# Reading a minibinder interface with a Pseudomonas secretion protein

The starting design is a helical minibinder of 77 residues, and it has no reliably predicted way of sitting on its target, type II secretion system protein H from Pseudomonas. Every structure here, and every gain, loss or lack of change, is a computational estimate rather than a measurement.

Target sequence: MESKNMDVRKHHGLSLLEQLICLASAATLLTLGVPTLNRMHHQHKLYSFASELAHSIQFARHHAFAHNVRTTLCPLDAGNQCSRDWSGTLSIFEDEAGKRELRSEEDLMRILELPEGLELTWRGMGGGHALHFNAQGQTYVSNGTFLMKSMTFGTSRRIVINRQGRVLLKEAEE

Starting binder: SDELVETVRRTFERKQGDFLAQLQRAIANGSGAERERARRQLRDLIREYVRQWILDHGVPDAEEERLYRALVAEFVQ

Folding the sequences together gives this model.
């Protein structure tokens, strides 16, 4: 008659000391584990986007040289002209006339989406709001720096593009 | 007007001064092939600068060629 009560009560179950150890262990894992994994996830997101952007810039430069055509990387507004708002979608397109404008959807080669929690800033020479390659893969006056920053953790990466169109990926501290 | 050309010329010299000086030295001191390469590079620099100026300042596209030719005449020997 006693087996039913033994199963339900857990007579040898959690002592007060065992309950305190379990709570301390759980609290330790939660306080140390979750924030660390979250930081690593955001750092990976920053690295992944920085790498994708750097490769896309090199793609734009290589395409310009290989096809003897101007190319442009910028955010587009509703009129398909380069805007100063780098917070959303970036477009890479053939820009034969050099007007920093997507004139036909057929000229669009690639898009990039800025991940949530990252901030992207472009600082171009002469206040320009587009990265532009001539048919020889050179920027001349649209050289500059991308700064990509995690809004949560303050870590950042830089991409530097010189006048000859060469791309250099760096870690940046504030 | 000639004031636009003067403004663009002055800012070009100021903003691009180091690279401009480098190219002009190559034109002055280079061999025939080196001089022609430097002249081509300087024309390309001027073209890209004028295009960016026009976009940045809302200048009519029709002014591009006039500004380009004026700067080429000034800086490309």
């Amino acid at each position: 008659m006693e087996s039913k009560n033994m199963d339900v009560r857990k007579h040898h179950g959690l002592s007060l000391l065992e309950q305190l150890i379990c709570l301390a262990s759980a609290a330790t894992l939660l306080t140390l584990g979750v924030p660390t994994l979250n930081r690593m996830h955001h750092q990976h997101k920053l690295y992944s986007f920085a790498s994708e952007l750097a490769h896309s810039i090199q793609f734009a430069r290589h395409h310009a040289f290989a096809h003897n055509v101007r190319t442009t990387l910028c955010p587009l507004d509703a009129g398909n002209q380069c805007s100063r708002d780098w917070s959303g979608t970036l477009s890479i397109f053939e820009d034969e006339a050099g007007k920093r404008e997507l004139r036909s959807e057929e000229d669009l080669m690639r898009i990039l989406e800025l991940p949530e929690g990252l901030e992207l800033t472009w600082r171009g020479m002469g206040g320009g709001h587009a990265l532009h390659f001539n048919a020889q893969g050179q920027t001349y006056v649209s050289n500059g720096t991308f700064l990509m920053k995690s809004m949560t953790f303050g870590t950042s990466r830089r991409i530097v593009i010189n006048r000859q169109g060469r791309v250099l990926l760096k870690e940046a501290e504030e | 007007s000639d004031e636009l050309v003067e403004t663009v010329r002055r800012t070009f010299e100021r903003k691009q001064g180091d690279f401009l000086a480098q190219l002009q030295r190559a034109i002055a001191n280079g061999s025939g092939a080196e001089r022609e390469r430097a002249r081509r590079q300087l024309r390309d620099l001027i073209r890209e600068y004028v295009r960016q100026w026009i976009l940045d300042h809302g200048v009519p596209d029709a002014e591009e060629e006039r500004l380009y030719r004026a700067l080429v005449a000034e800086f490309v020997q």

Mutations always refer to the binder. Each candidate is made from, and compared with, the parent, meaning the best design so far.

## The end of helix 2

What does H57N, at the end of helix 2, do to the starting design?

The modelled interface improves, and this candidate becomes the parent. The binder now takes a defined position, yet Asn57 has no consistent contact with the target. Replacing a ring with a small amide may suit the end of the helix, but the contacts do not explain the gain.

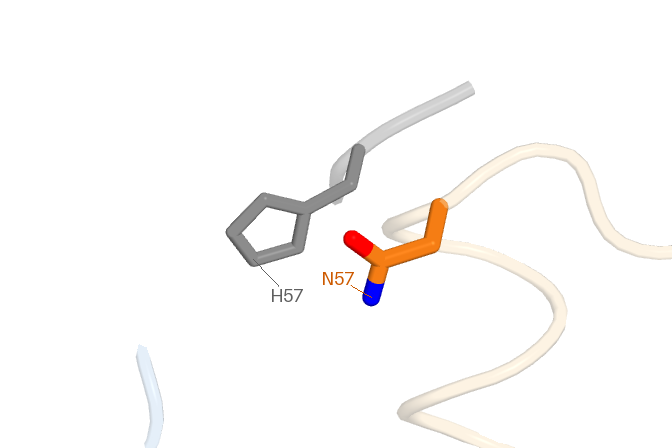
H57N is shown with the old side chain in gray and the new one in orange; target residues, blue in these close-ups, are too distant to appear. Only one of the repeated predictions is pictured each time, with dashes for its possible hydrogen bonds; only those that persist from model to model count as bonds in the text.

## The face of helix 2

How does the parent respond to T7L in helix 1 together with D44Q and Q52Y in helix 2?

The predicted effect is strongly negative. In the parent, Thr7 has no regular partner, Asp44 rests against the target's Tyr140, and Gln52 hydrogen-bonds to the target's Arg100. The candidate has no dependable placement, and any of the three mutations could be responsible.

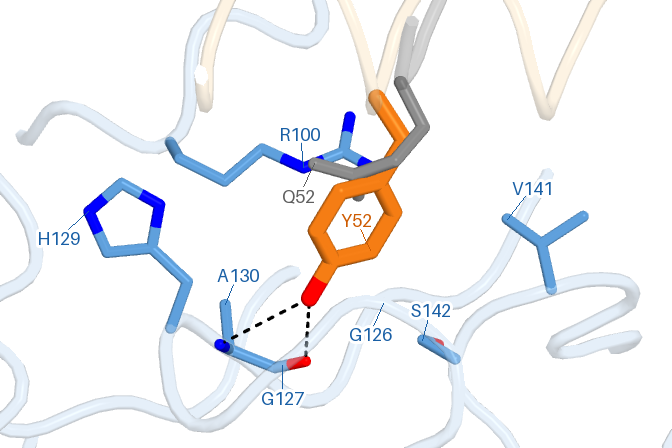
Q52Y is shown with target residues including Arg100, His129 and Val141.

What about Q52Y alone?

It ranks lower than the parent. A flexible amide that hydrogen-bonds to the target's Arg100 gives way to a bulky aromatic ring, and the binder's position becomes uncertain. This parent may depend on that bond to stay in place.

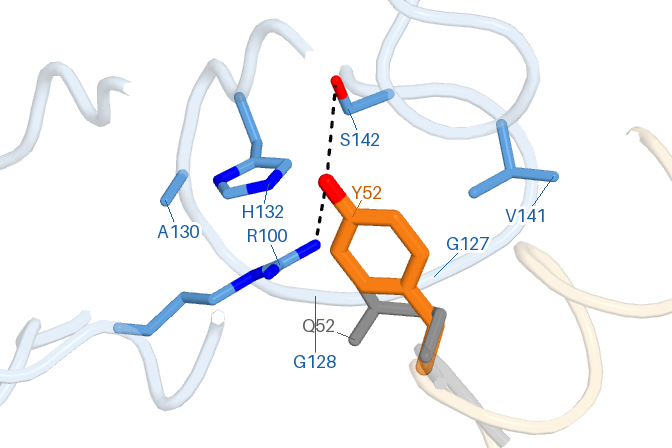
Q52Y is shown with target residues including Arg100, His132 and Val141.

And D44Q alone?

This mutation is computed to be unfavorable. Glutamine is longer than aspartate and uncharged, so it could disturb the fit against the target's Tyr140. With no clear docking arrangement to inspect, that remains a guess.

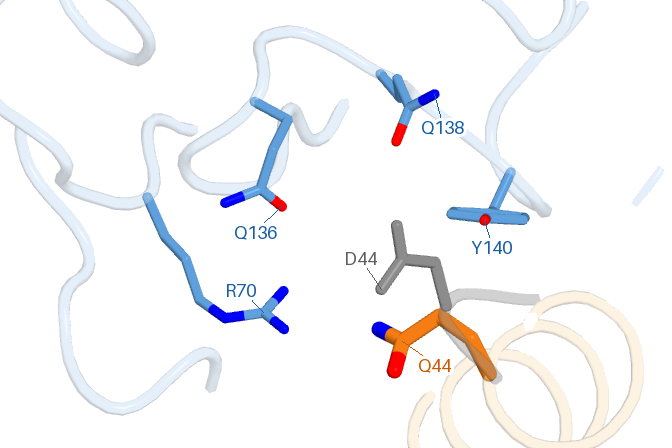
D44Q is shown with the target's Arg70, Gln136, Gln138 and Tyr140.

How does a small polar side chain fare at position 52, with Q52S?

The candidate is a poorer predicted binder, again without a settled position. Serine can form hydrogen bonds but has much less reach than glutamine. As with tyrosine, giving up the glutamine's link to the target's Arg100 is a plausible cost.

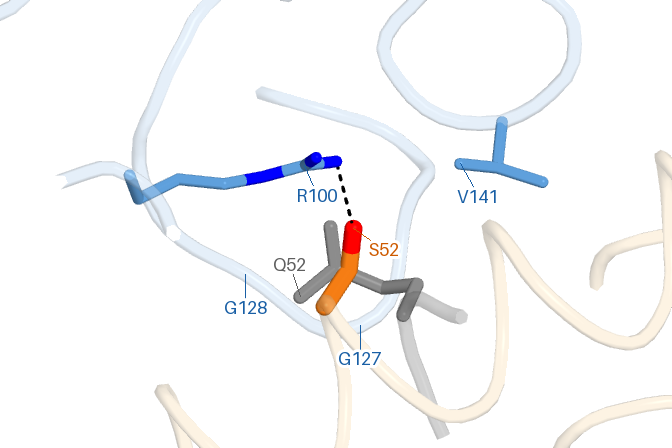
Q52S is shown with the target's Arg100, Gly127, Gly128 and Val141.

What follows from Q41N, D44Y and D56T, spread along helix 2?

The modelled interface deteriorates sharply, leaving no trustworthy pose. In the parent, Gln41 grazes the target's Tyr140, Asp44 lies against the same ring, and Asp56 just brushes the target's Gly126. The mutations shorten an amide, add a large ring and remove two negative charges, and these effects cannot be separated.

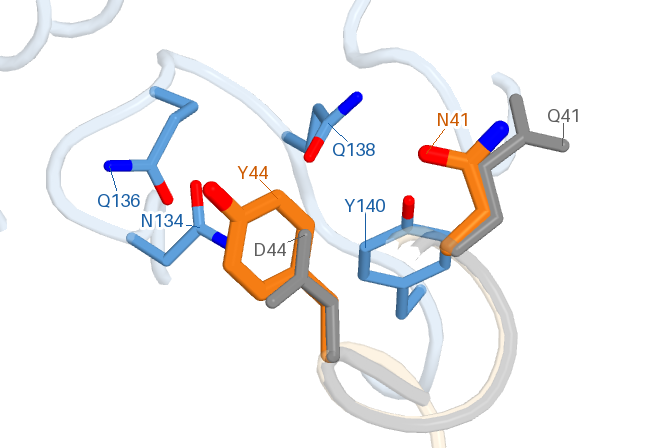
D44Y and Q41N are laid onto the parent's pose near the target's Asn134, Gln136, Gln138 and Tyr140.

What happens with Y49F and Q52D in helix 2, plus A62E in helix 3?

The combination ranks lower. Tyr49 packed against the target's Val141, whereas Phe49 only skims it. Asp52 trades the hydrogen bond to the target's Arg100 for packing on Gly126 and a bond to the backbone of Gly127. Position 62 has no stable contact before or after.

Elsewhere, the binder's Glu48 and Asp56 gain salt bridges to the target's Arg100 and Arg84, respectively. However, the binder's Leu55 leaves the target's Lys99, and its Arg51 approaches the target's Arg70, which carries the same charge. Repulsion and weaker packing may outweigh the new bridges.

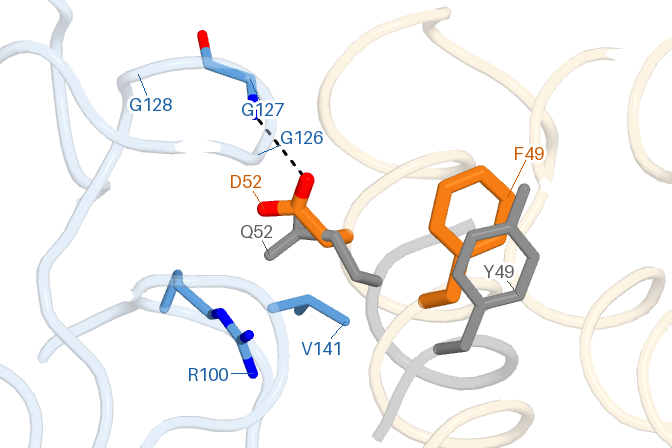
Q52D and Y49F are shown with the target's Arg100, Gly126, Gly127, Gly128 and Val141.

## Helix 1 and its helix 2 neighbors

What is the effect of K15Q in helix 1?

It is computed to be highly unfavorable. Lys15 has no persistent contact with the target, yet replacing its positive charge with a neutral amide leaves the binder without a defined placement. The contacts offer no explanation.

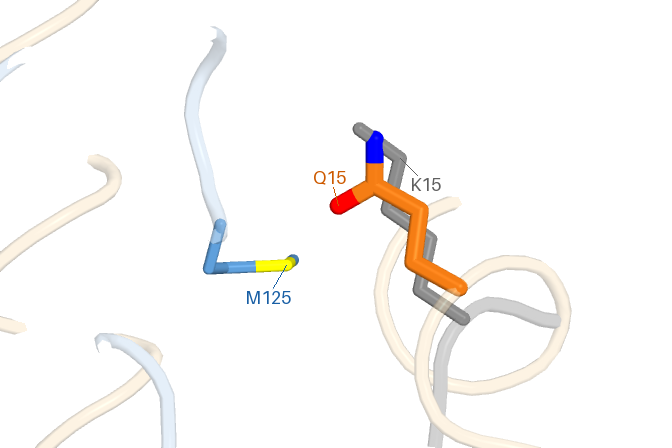
K15Q is shown with the target's Met125.

Where does F19M in helix 1, combined with Q41Y and D44M in helix 2, leave the design?

The candidate is a much poorer predicted binder, with no reliable pose. All three original residues touch the target's Tyr140, Gln41 only lightly, and Phe19 also packs against the target's Arg163. A flat ring suits both an aromatic neighbor and an arginine's planar tip. Flexible methionine may be a weak substitute, though the other mutations could matter as much.

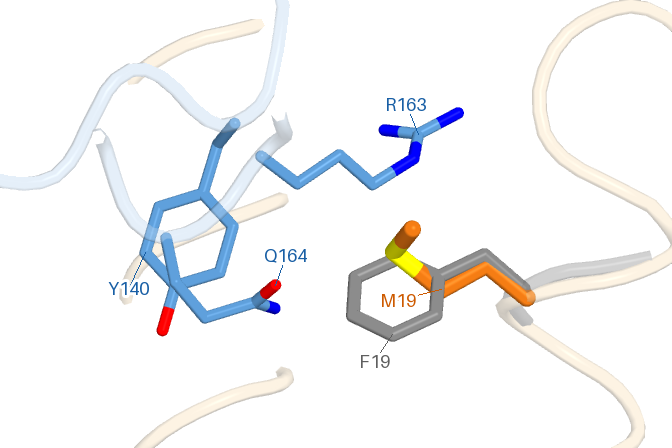
F19M is laid onto the parent's pose beside the target's Tyr140, Arg163 and Gln164.

How do the chemically conservative F19Y, E48D and Y49F compare with the parent?

Their predicted effect is negative, and the binder shifts. Tyr19 keeps the contact with the target's Tyr140 but loses Arg163. In helix 2, the shorter Asp48 retains the salt bridge to the target's Arg70 and the packing on Val141, but loses Tyr140. Phe49 still rests on Val141.

The binder's Lys15 backbone gains a hydrogen bond to the target's Arg163, and its Gln16 gains one to the Tyr140 backbone. Meanwhile, the binder's Asp44 leaves Tyr140, its Leu55 and Asp61 both lose the target's Lys99, and its Arg51 nears the like-charged target Arg70. Small chemical changes can evidently rearrange distant contacts, and here the losses appear to dominate.

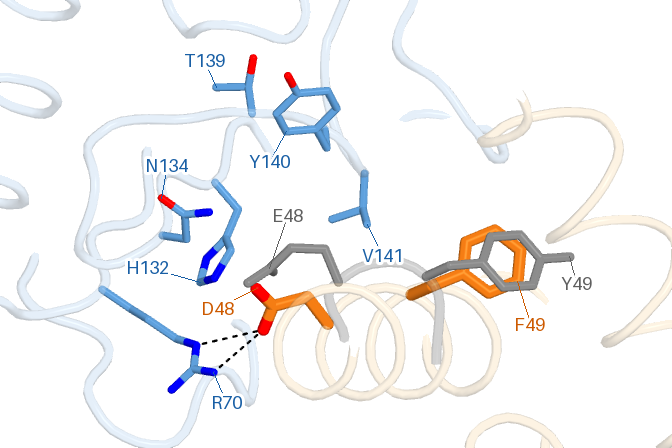
E48D and Y49F are shown with target residues including Arg70, Asn134, Tyr140 and Val141.

What results when K15Q, D44Q and Q52Y are made together?

The modelled interface improves greatly, and this candidate becomes the parent, retaining H57N. Position 15, previously without a partner, now lightly touches the target's Met125. Gln44 keeps the packing on the target's Tyr140 and adds a hydrogen bond to it. Tyr52 gives up the bond to the target's Arg100, instead packing on Gly98 and His132 and hydrogen-bonding to the histidine. Tyrosine's broad ring and polar hydroxyl allow it to do both.

The target's Arg100 now forms a salt bridge with the binder's Asp56. The binder's Arg51 gains packing on the target's Arg70 and a hydrogen bond to the Gly98 backbone, while its Glu48 loses contact with Tyr140.

Each mutation was unfavorable alone on the same parent, as were D44Q and Q52Y together with T7L. The gain therefore belongs to the combination, perhaps because it supports an arrangement that no single mutation can.

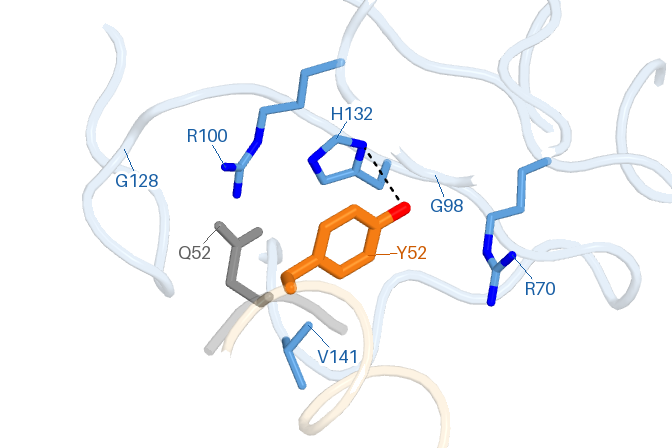
Q52Y is shown with target residues including Arg70, Gly98, Arg100 and His132.

## The target's basic loop and the Tyr140 patch

How does the new parent take L55K, late in helix 2?

It ranks far lower, and the pose becomes uncertain. Leu55 packs against the target's Lys99 and Arg100, whose long carbon stems offer a nonpolar surface. Lysine brings a positive charge next to these positive residues, so repulsion and lost packing are likely causes.

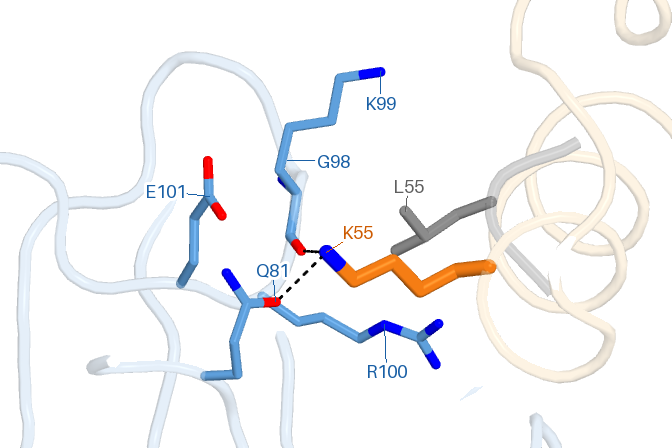
L55K is shown with target residues including Gly98, Lys99, Arg100 and Glu101.

What comes of F19M with Q44N and R47D?

The set is computed to be very unfavorable and has no settled placement. It removes the binder's ring from the target's Tyr140 and Arg163, and shortens the amide that hydrogen-bonds to Tyr140. It also reverses the charge at position 47 in helix 2, which only brushed the target's Arg70. An acid there might seem attractive, but any benefit is undetectable in this combination.

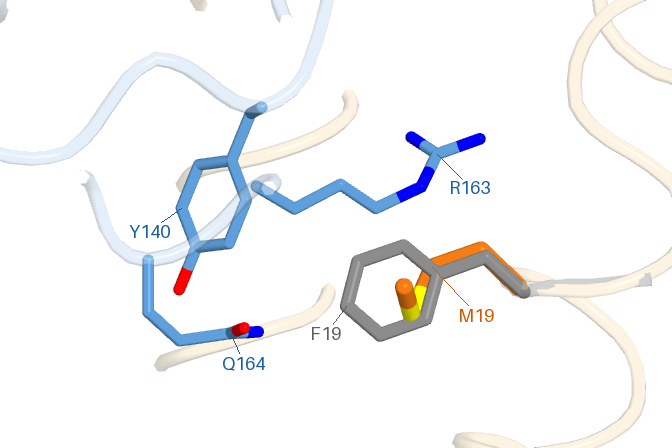
F19M is laid onto the parent's pose next to the target's Tyr140, Arg163 and Gln164.

How do F19R, Y52M and D56P fare?

The predicted effect is heavily negative, with no credible pose. Arg19 replaces the ring against the target's Tyr140 and Arg163 with a charge that Arg163 could repel. Met52 lacks the ring and hydroxyl that engaged the target's Gly98 and His132. Pro56 cannot form the salt bridge to the target's Arg100 and may distort helix 2. Any of these could contribute.

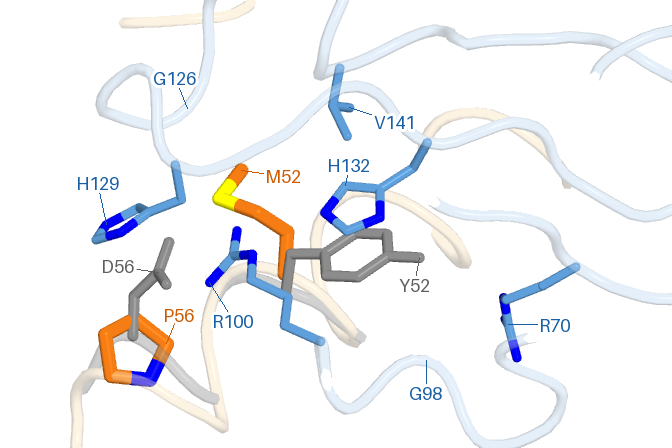
Y52M and D56P are laid onto the parent's pose among target residues including Gly98, Arg100 and His132.

What do Q44N, E48F and L55V do along helix 2?

They give a far poorer predicted binder whose position is unresolved. Glu48 formed a salt bridge with the target's Arg70 and packed on Asn134 and Val141; phenylalanine cannot supply that charge. Asn44 may fall short of the target's Tyr140, and Val55 may cover less of its Lys99 and Arg100. The individual costs are unknown.

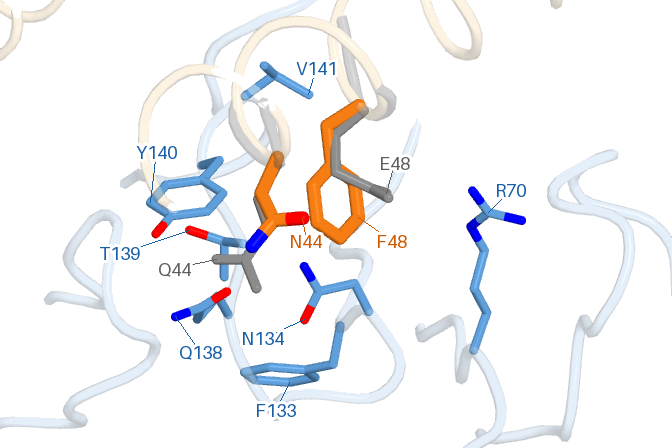
E48F and Q44N are laid onto the parent's pose near target residues including Arg70, Asn134, Tyr140 and Val141.

What is the result of F19L, Q44H and Y49R?

The modelled interface deteriorates severely, and no pose stands out. Leu19 remains hydrophobic but offers no flat face to the target's Tyr140 and Arg163. His44 changes the shape of the group bonded to Tyr140, and Arg49 puts a charge where a ring lay on the target's nonpolar Val141. Each is a plausible liability, but none is isolated.

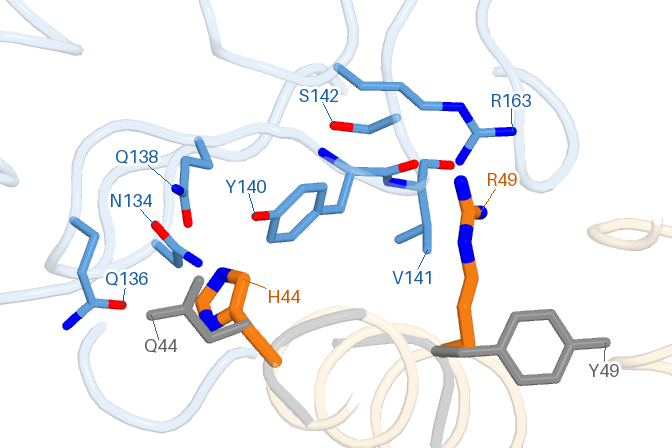
Y49R and Q44H are laid onto the parent's pose near target residues including Tyr140, Val141 and Arg163.

How much difference does one extra methylene make, in D56E?

The candidate ranks much lower. Asp56 formed a salt bridge with the target's Arg100, but Glu56, despite its identical charge, finds no lasting partner. The binder's Gln44 also loses its hydrogen bond to the target's Tyr140, and its Glu48 trades Asn134 for Tyr140. Its Arg51 loses a bond to the target's Ala97 backbone and sits close to the like-charged Arg70. A new bond from the binder's Tyr52 to the target's Gly126 backbone apparently does not compensate. Side-chain length seems to matter here as well as charge.

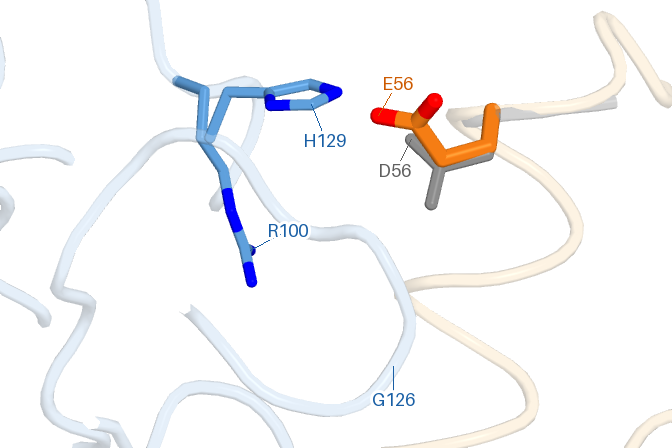
D56E is shown with the target's Arg100, Gly126 and His129.

## The whole interface

The best design carries K15Q, D44Q, Q52Y and H57N. It ranks far above the start, and its interface is predicted with confidence.

Final binder: SDELVETVRRTFERQQGDFLAQLQRAIANGSGAERERARRQLRQLIREYVRYWILDNGVPDAEEERLYRALVAEFVQ

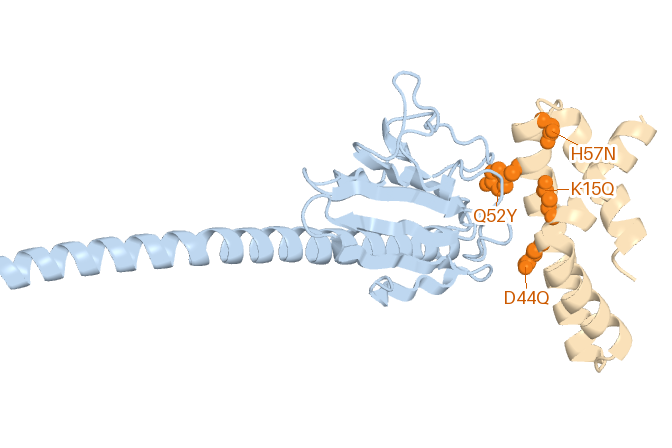
The final complex is shown with the target in pale blue, the binder in pale orange, and the side chains that differ from the start as orange spheres.

The predictions favor a binder that meets this loop-rich site mainly with helix 2. Around the target's Tyr140, Val141 and Arg163, they favor aromatic rings at binder positions 19 and 49, and glutamines at 16 and 44 that hydrogen-bond to Arg163 and Tyr140, respectively. Tyr52 supplies a ring and hydroxyl for the target's His132, but it is favored only in company with Gln15 and Gln44. Asn57 is favored for reasons the contacts do not reveal.

The target's positive residues are matched by binder acids: Glu48 for Arg70, Asp56 for Arg100, and Asp61 in helix 3 for Lys99. The binder's Leu55 adds nonpolar packing on Lys99 and Arg100, while its Arg51 hydrogen-bonds to the backbone of the target's Ala97 and Gly98.

The clearest things to avoid are lysine at binder position 55 and a longer acid at 56. Replacing Phe19, Glu48 or Tyr49 is also disfavored, although that evidence comes only from combined mutations. Above all, the predictions favor judging positions 15, 44 and 52 together.